# A nanobody against a Streptomyces antibiotic biosynthesis monooxygenase

The starting design is a 117-residue nanobody (VHH) that sits on its target, an antibiotic biosynthesis monooxygenase from Streptomyces, mainly through CDR2 and CDR3.

Target sequence: MSGDEHDEPVLTLMWEARAGEGRGDDLLAWARPRAAALRSGRTAPLRTELFRAPPDRVLCLTWWRAEEGAELPELPEPPAELSGRAVHRWRFASVEVWDGDSPAGG

Starting design: QVQLVESGGGLVQAGGSLRLSCAASGITSSINLMAWYRQDPGKQRALVARIYSGGGTYYDDSVKGRFTISRDNAKNTVHLQMNSLKPEDTAVYYCNAFSLSTQKDYWGQGTQVTVSS

Predicted starting complex, target first:
């Protein structure tokens, strides 16, 4: 079945935001339900991870089965009262994945 | 090797019900996502329903309210309860699982669902 086509690429979207001083927890609380909502659409991420780091930084990574250039759901800019700067956004093509159980070459 | 085995298909009259099951075996990594697709002759597979390991679901508009997807994470089993079946639901149904850690899709062999009027 799948042997007739190339696998669709996996894209990783980075959404990285920094809150105003001392507002990191508020930014995370704002981001959490929005990251969760990405999973409810027809186009939805394969995985979503949400991270925090001091001071006042939140990172959301999402993985998608999609061609480069595809329009994909993204988290919006945070409200101005929470934001310390514009969100940093990048798209990456997933090249290789290893974990502790991965065989060599796989 | 991961294998997905579907069961529960068959012939049923319109208005009837079927429950599809899919058991995944040989799993060495967590399965982020399980889904059911359908395929009509000469067409590409189309998503019917999807479920994340945490329980979030999605349904194609044509099946909302009639079909229910569920999964048992401990057994890596996914089910599709198909109620109020219509002749338009006739298709081969495929189980799908995706593992982000291997970046591989796993597919079952398919099970035929035929709904007679």
């Amino acid at each position: 079945m799948s042997g007739d086509e190339h696998d669709e690429p996996v894209l990783t979207l980075m959404w990285e935001a920094r809150a105003g001083e001392g507002r990191g927890d508020d930014l995370l609380a704002w981001a959490r339900p929005r990251a969760a909502a990405l999973r409810s659409g027809r186009t939805a991420p394969l995985r979503t991870e949400l991270f925090r780091a001091p001071p006042d930084r939140v990172l959301c990574l999402t993985w998608w089965r999609a061609e480069e250039g595809a329009e994909l759901p993204e988290l919006p800019e945070p409200p101005a009262e929470l934001s310390g700067r514009a969100v940093h956004r990048w798209r990456f093509a997933s090249v290789e994945v290893w974990d502790g159980d991965s065989p060599a070459g796989g | 090797q991961v294998q997905l085995v579907e069961s529960g298909g068959g012939l049923v009259q319109a208005g009837g019900s079927l429950r599809l099951s899919c058991a995944a075996s040989g799993i060495t990594s967590s399965i982020n996502l399980m889904a059911w697709y359908r395929q009509d002759p000469g067409k590409q597979r189309a998503l019917v329903a999807r479920i994340y390991s945490g329980g979030g679901t999605y349904y194609d508009d044509s099946v909302k309210g009639r079909f229910t997807i569920s999964r048992d994470n401990a057994k890596n089993t996914v089910h599709l309860q198909m109620n109020s079946l219509k002749p338009e639901d006739t298709a081969v149904y495929y189980c799908n699982a995706f593992s982000l850690s291997t970046q591989k899709d796993y597919w079952g062999q398919g099970t035929q669902v035929t709904v007679s009027s």

Numbering is sequential along each chain, with no antibody scheme. The binder's CDR2 lies along the target's Arg39 to Pro45, where a helix gives way to a loop. CDR3 covers the target's strand residues Val10, Leu46, Arg47, Trp63 and Arg65 and reaches a loop at Ser94 and Val97. From CDR1, the binder's Leu33 also rests on Leu46.

All structures and changes in binding here are computed, and none is confirmed by measurement. Each design is compared with the parent sequence, meaning the best design up to that point. Substitutions are always in the binder, and the residues they touch are the target's.

## CDR2 and the neighbouring strands

The binder's Arg50 hydrogen-bonds to the backbone of Arg39, Gly41 and Arg42, while its Tyr58 packs on Gly41 and Arg42. How would Arg50Ser/Tyr58Lys change engagement with the target?

Prediction: It weakens engagement, and the parent sequence stays. No reliable pose emerges. Serine is probably too short to bridge those backbone groups, and lysine brings positive charge near Arg42, but their effects cannot be separated.

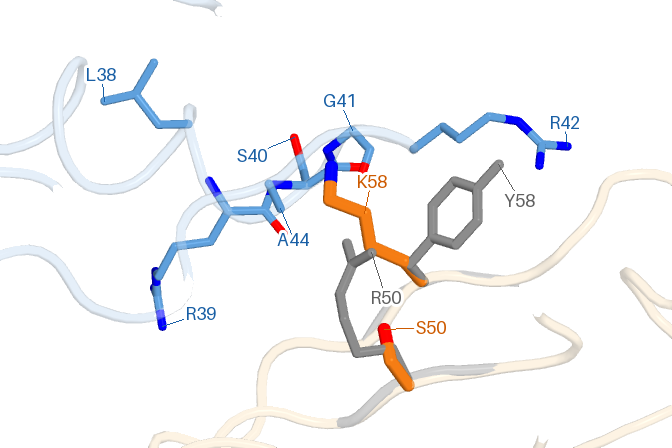
Arg50Ser/Tyr58Lys laid onto the parent pose near target Arg39, Gly41 and Arg42, with old side chains gray, new ones orange and target residues blue. Each close-up shows one of several predicted models, with close polar atoms joined by dashes; only those that persist from model to model count as bonds in the text.

The binder's Tyr52 lies against Arg39 and hydrogen-bonds to the Pro45 backbone, and its Phe98 rests on Leu46. If we make Tyr52Asn/Phe98Asn, do we lose affinity?

Prediction: No, we gain it, and this becomes the parent sequence. Asn52 only grazes Arg39, while Asn98 packs on Leu46 and Arg65 and hydrogen-bonds to the latter. The pose shifts: the binder's Asn32 reaches Leu46, its Arg50 meets Ala44, and its Gln103 backbone bonds to Arg65, which loses its salt bridge to the binder's Asp105. An amide may suit Arg65 better than a phenyl ring does, though this pair alone cannot assign credit.

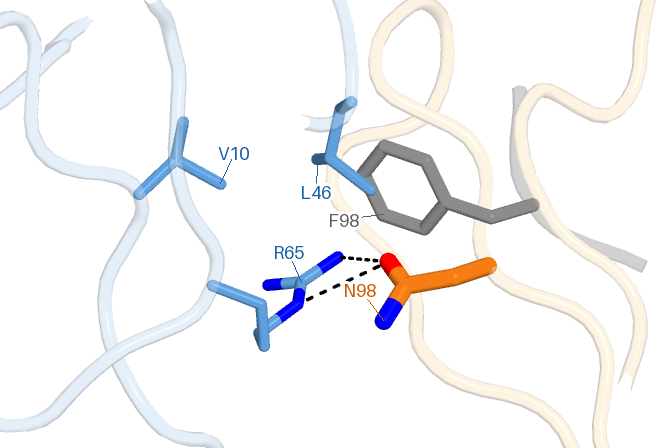
Phe98Asn with target Val10, Leu46 and Arg65.

The binder's Tyr58 now hydrogen-bonds to Arg42 besides packing there and on Gly41, and its Ser101 brushes Val97 and Asp99. Could you say whether Tyr58Ile/Ser101Gly is favourable for binding?

Prediction: No, it is very unfavourable and is dropped. The model cannot place the binder with confidence. Branched isoleucine may cover the loop poorly and glycine may loosen CDR3; either could be responsible.

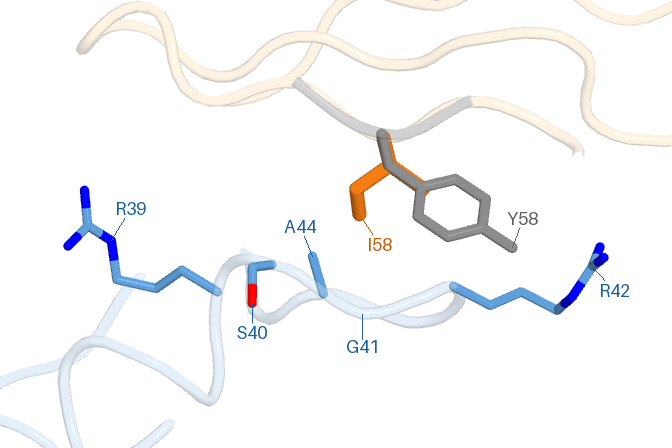
Tyr58Ile laid onto the parent pose beside target Gly41 and Arg42.

The binder's Tyr58 still lies over Gly41 and Arg42. Briefly: Tyr58Glu and binding?

Prediction: It impairs binding severely, so tyrosine stays. No dependable pose is found. Glutamate could in principle pair with Arg42, but the loop seems to need a broad surface more than an opposite charge.

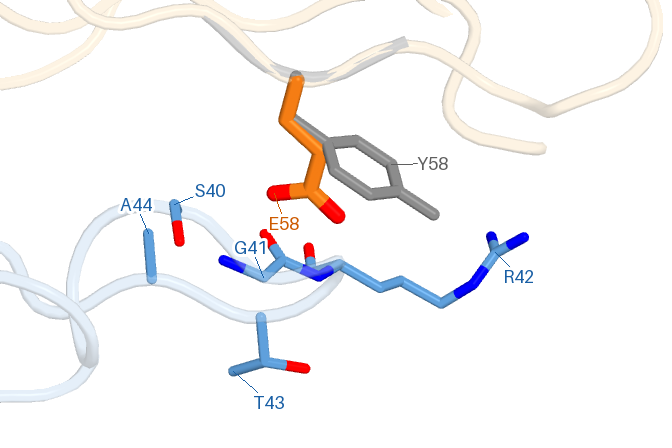
Tyr58Glu laid onto the parent pose beside target Gly41 and Arg42.

## The target's loops around Val95 and Arg42

The binder's Gln103 hydrogen-bonds to Ser94, packs on Val97 and bonds through its backbone to Arg65. Does Gln103Arg do anything to binding at all?

Prediction: Not really; it is about neutral and is not adopted. Arginine keeps the Arg65 bond, packs on Val95 and Val97, and bonds to the Val95 backbone in place of Ser94. One long polar side chain appears to stand in for another.

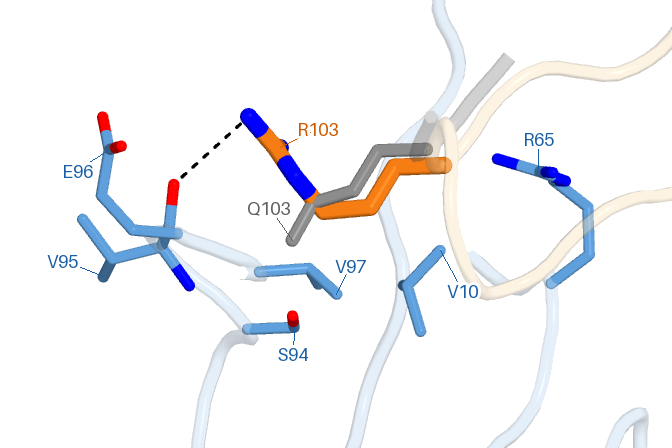
Gln103Arg with target Arg65, Ser94, Val95 and Val97.

The binder's Asn52 makes marginal contact with Arg39, and its Tyr58 covers Gly41 and Arg42. How would Asn52Asp/Tyr58Gly change engagement?

Prediction: It weakens engagement greatly, leaving the parent sequence in place. The complex has no convincing pose. Removing the ring is a plausible cause, although the added aspartate may contribute.

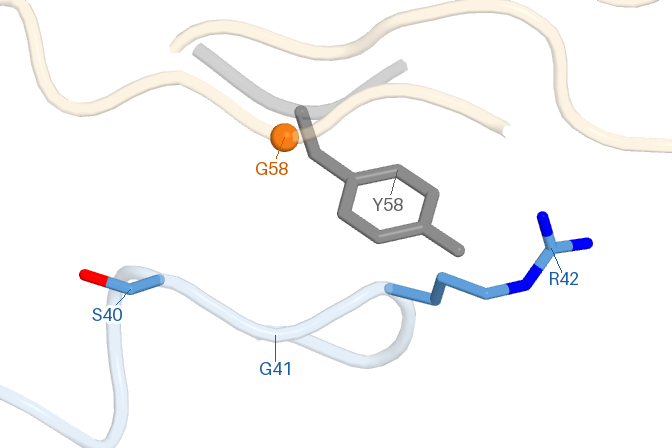
Tyr58Gly with target Ser40, Gly41 and Arg42.

The binder's Asn52 again does little more than skim Arg39. If we make Asn52Tyr, do we lose affinity?

Prediction: No, affinity rises, and this becomes the parent sequence. Tyrosine packs on Arg39 and Ala44 and recovers the Pro45 backbone bond, probably because it spans a gap that asparagine cannot. The binder's Arg50 leaves Ala44, and its Gln103 adds a bond to the Ser94 backbone. Phe98Asn is now the only difference from the start, so it accounts for the net predicted gain.

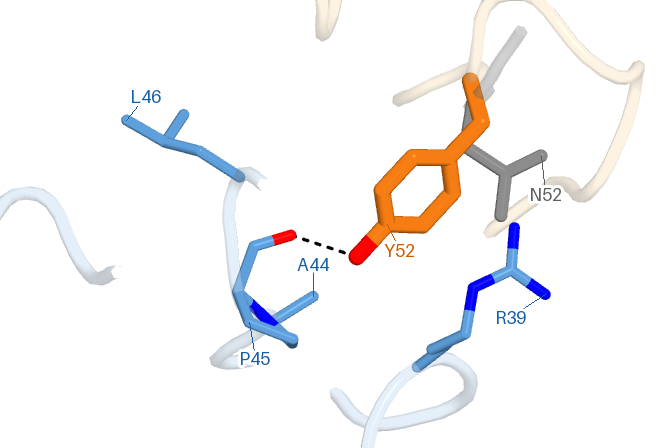
Asn52Tyr with target Arg39, Ala44, Pro45 and Leu46.

In this parent sequence, the binder's Tyr58 packs against Gly41 and Arg42. Would Tyr58Met be a favourable change for binding?

Prediction: No, it is markedly unfavourable and is set aside. Methionine touches Arg42 but misses Gly41, and the binder's Gln103 loses its bond to the Ser94 backbone. Glycine leaves its main chain exposed, which a flat ring probably covers better than a thin, flexible chain.

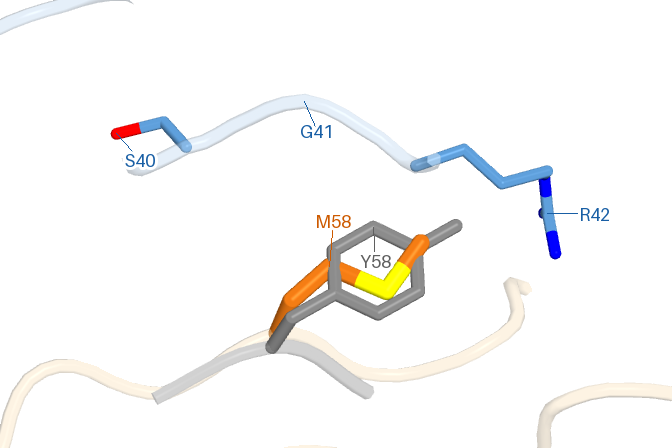
Tyr58Met with target Ser40, Gly41 and Arg42.

## CDR1 and the contacts at Gly41 and Ser94

The binder's Ser29, in CDR1, has no persistent contact with the target. Briefly: Ser29Leu and binding?

Prediction: It impairs binding badly, and serine stays. No trustworthy pose results. With no contact there to lose, the contacts do not explain this.

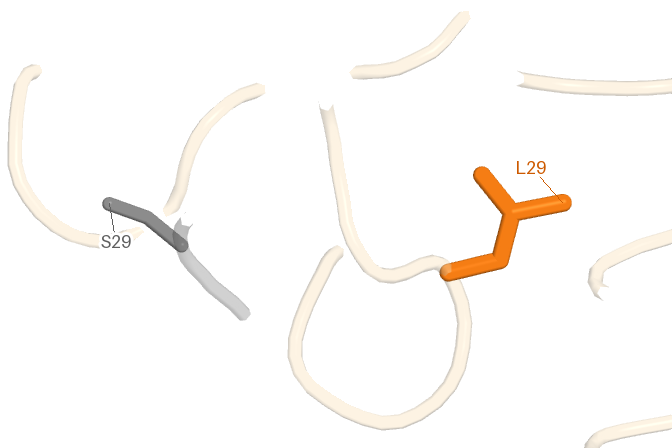
Ser29Leu laid onto the parent pose, with no target residue close enough to draw.

The binder's Leu33 sits on Leu46, and its Tyr58 on Gly41 and Arg42. Does Leu33Pro/Tyr58Ile do anything to binding?

Prediction: Yes, it weakens binding greatly, and neither substitution is kept. The binder's placement becomes uncertain. Proline may distort the backbone and isoleucine lacks the ring's flat face, but neither is tested alone.

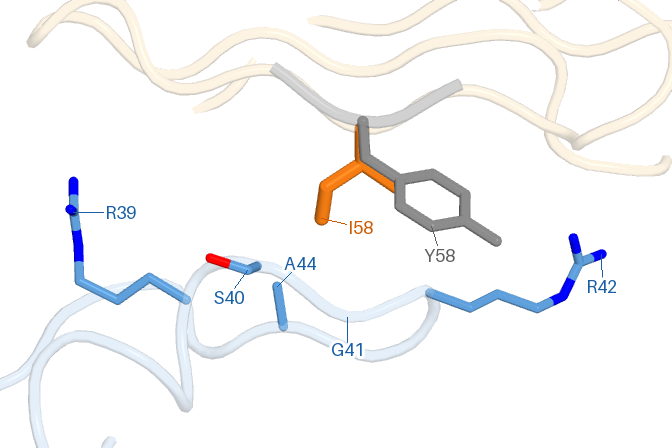
Tyr58Ile laid onto the parent pose near target Ser40, Gly41 and Arg42.

The binder's Tyr58 covers Gly41 and Arg42, while its Gln103 hydrogen-bonds to Ser94 and, by its backbone, to Arg65. How would Tyr58Trp/Gln103Arg change engagement?

Prediction: It strengthens engagement, and both substitutions enter the parent sequence. Tryptophan covers the same two residues. Arginine keeps the Arg65 bond, lies along Ser94 to Val97 and bonds to the Val95 backbone, while the binder's Asn32 loses a bond to the Leu46 backbone. Gln103Arg was neutral earlier, which hints that the larger ring helps, but that parent differed and the credit remains uncertain.

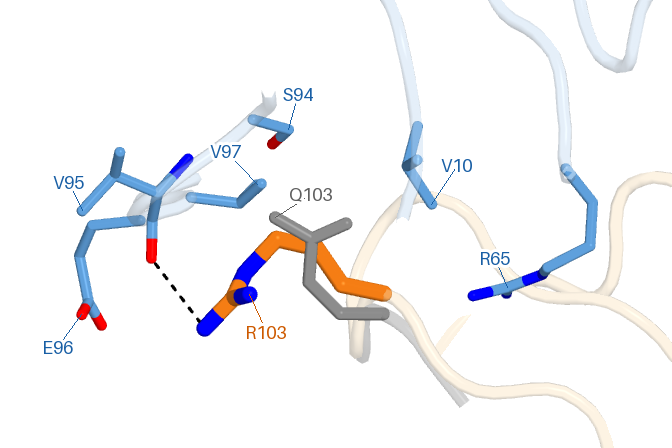
Gln103Arg with target Arg65 and Ser94 to Val97.

The binder's Trp58 now rests on Gly41 and Arg42. If we make Trp58Gly, do we lose affinity?

Prediction: Yes, affinity falls, so tryptophan stays. Glycine makes no lasting contact, and the binder's Arg50 loses its bond to the Arg42 backbone while picking up Ala44. The ring probably both covers the loop and helps hold Arg50 in place.

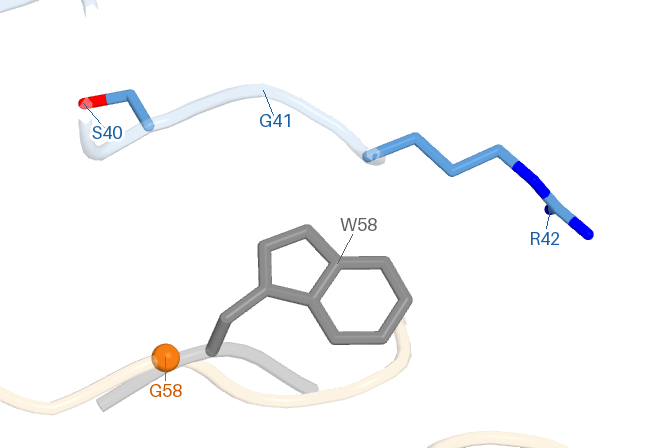
Trp58Gly with target Ser40, Gly41 and Arg42.

## The target's C-terminal stretch and Leu46

The binder's Ser29 still has no steady partner on the target. With Trp58 and Arg103 in the binder, is Ser29Leu favourable for binding?

Prediction: Yes, it is favourable and joins the parent sequence. Leucine packs on Ser102 near the target's C-terminus. The same substitution fared far worse before, so its value appears to depend on context. Perhaps Trp58 and Arg103 steady a pose that lets it reach.

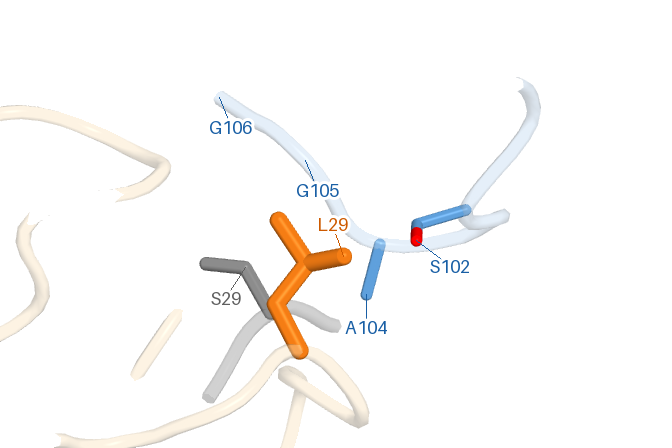
Ser29Leu with target Ser102, Ala104, Gly105 and Gly106.

The binder's Arg103 packs on Ser94, Val95 and Val97, bonds to the backbone of the first two, and bonds through its own backbone to Arg65. Briefly: Arg103Asp and binding?

Prediction: It impairs binding sharply, and arginine is retained. No credible pose remains. Unlike glutamine and arginine, aspartate is short and has no side-chain hydrogen-bond donor, and its charge may be unwelcome near the target's Glu8 and Glu96.

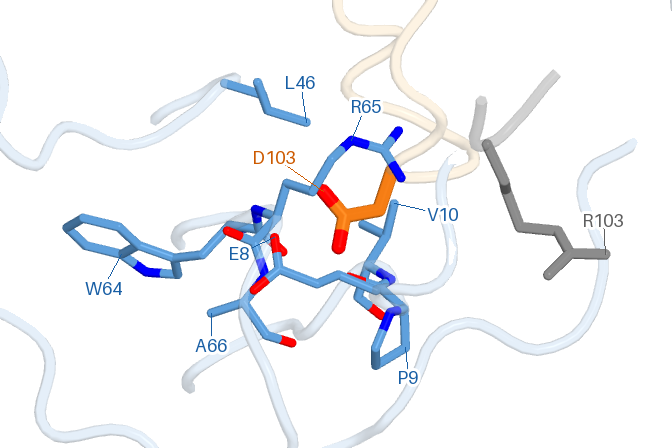
Arg103Asp laid onto the parent pose near target Glu8, Val10 and Arg65.

The binder's Thr28 just brushes the target's Pro103. Does Thr28Ile do anything to binding at all?

Prediction: Yes, it weakens binding and is not carried forward. Isoleucine finds no regular partner, and the binder's Tyr52 loses its packing on Leu46. A small shift in the pose may be involved, but the contacts give no clear cause.

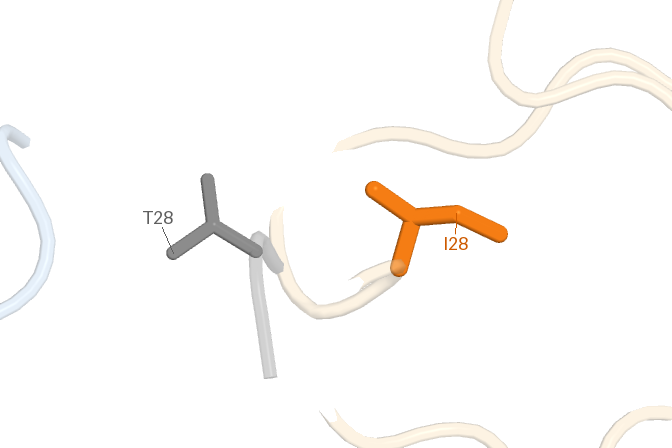
Thr28Ile with the parent laid onto the new pose and no target residue close enough to draw.

The binder's Leu33 packs on Leu46. How would Leu33Met change engagement?

Prediction: It leaves engagement about unchanged, so leucine stays. Methionine also packs on Leu46. The binder's Leu100 gains Val10 and its Arg103 gains Glu96, while its Arg50 loses the Arg42 backbone bond. Either hydrophobic side chain seems adequate here.

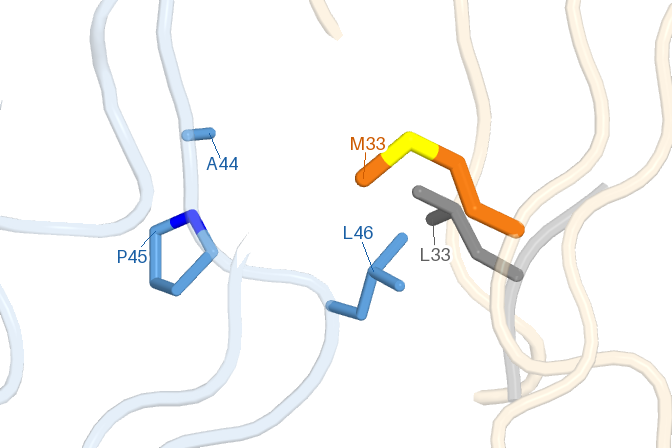
Leu33Met with target Ala44, Pro45 and Leu46.

## What this target wants from a binder

The best design carries Ser29Leu/Tyr58Trp/Phe98Asn/Gln103Arg. It is predicted to bind far better than the start, with a confidently modelled interface.

Final sequence: QVQLVESGGGLVQAGGSLRLSCAASGITLSINLMAWYRQDPGKQRALVARIYSGGGTWYDDSVKGRFTISRDNAKNTVHLQMNSLKPEDTAVYYCNANSLSTRKDYWGQGTQVTVSS

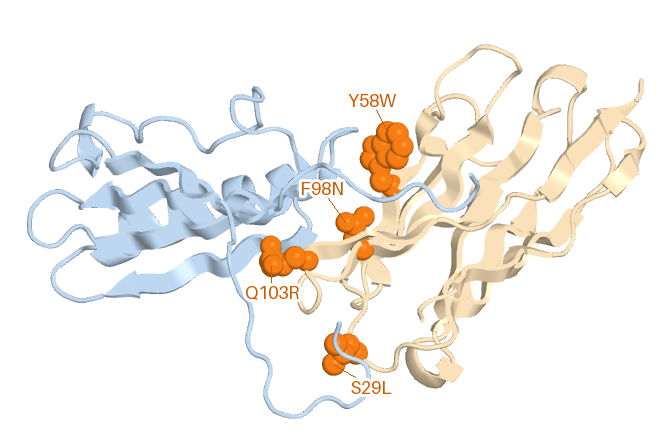
The final complex, with the target pale blue, the binder pale orange and side chains that differ from the start as orange spheres.

Along the target's Arg39 to Pro45, the predictions favor a large aromatic at binder position 58, over Gly41 and Arg42, and tyrosine at 52 to reach Arg39 and the Pro45 backbone. The binder's Arg50 supplies backbone hydrogen bonds, though it is never varied alone, and its framework Asp60 forms a salt bridge with Arg42.

On the strands, they favor leucine or methionine at binder position 33 against Leu46, and asparagine over phenylalanine at 98, where it can bond to Arg65. The binder's unvaried Leu100 covers Leu46, Arg47 and Trp63. Toward the target's Ser94 to Val97, binder position 103 suits a long hydrogen-bond donor such as arginine or glutamine. Leucine at binder position 29 is predicted to help only in the design that already has Trp58 and Arg103.

The predictions argue against non-aromatic residues at binder position 58, aspartate at 103 and isoleucine at 28. Serine at 50, proline at 33, aspartate at 52 and glycine at 101 are also suspect, but each appears only alongside the loss of the ring at 58.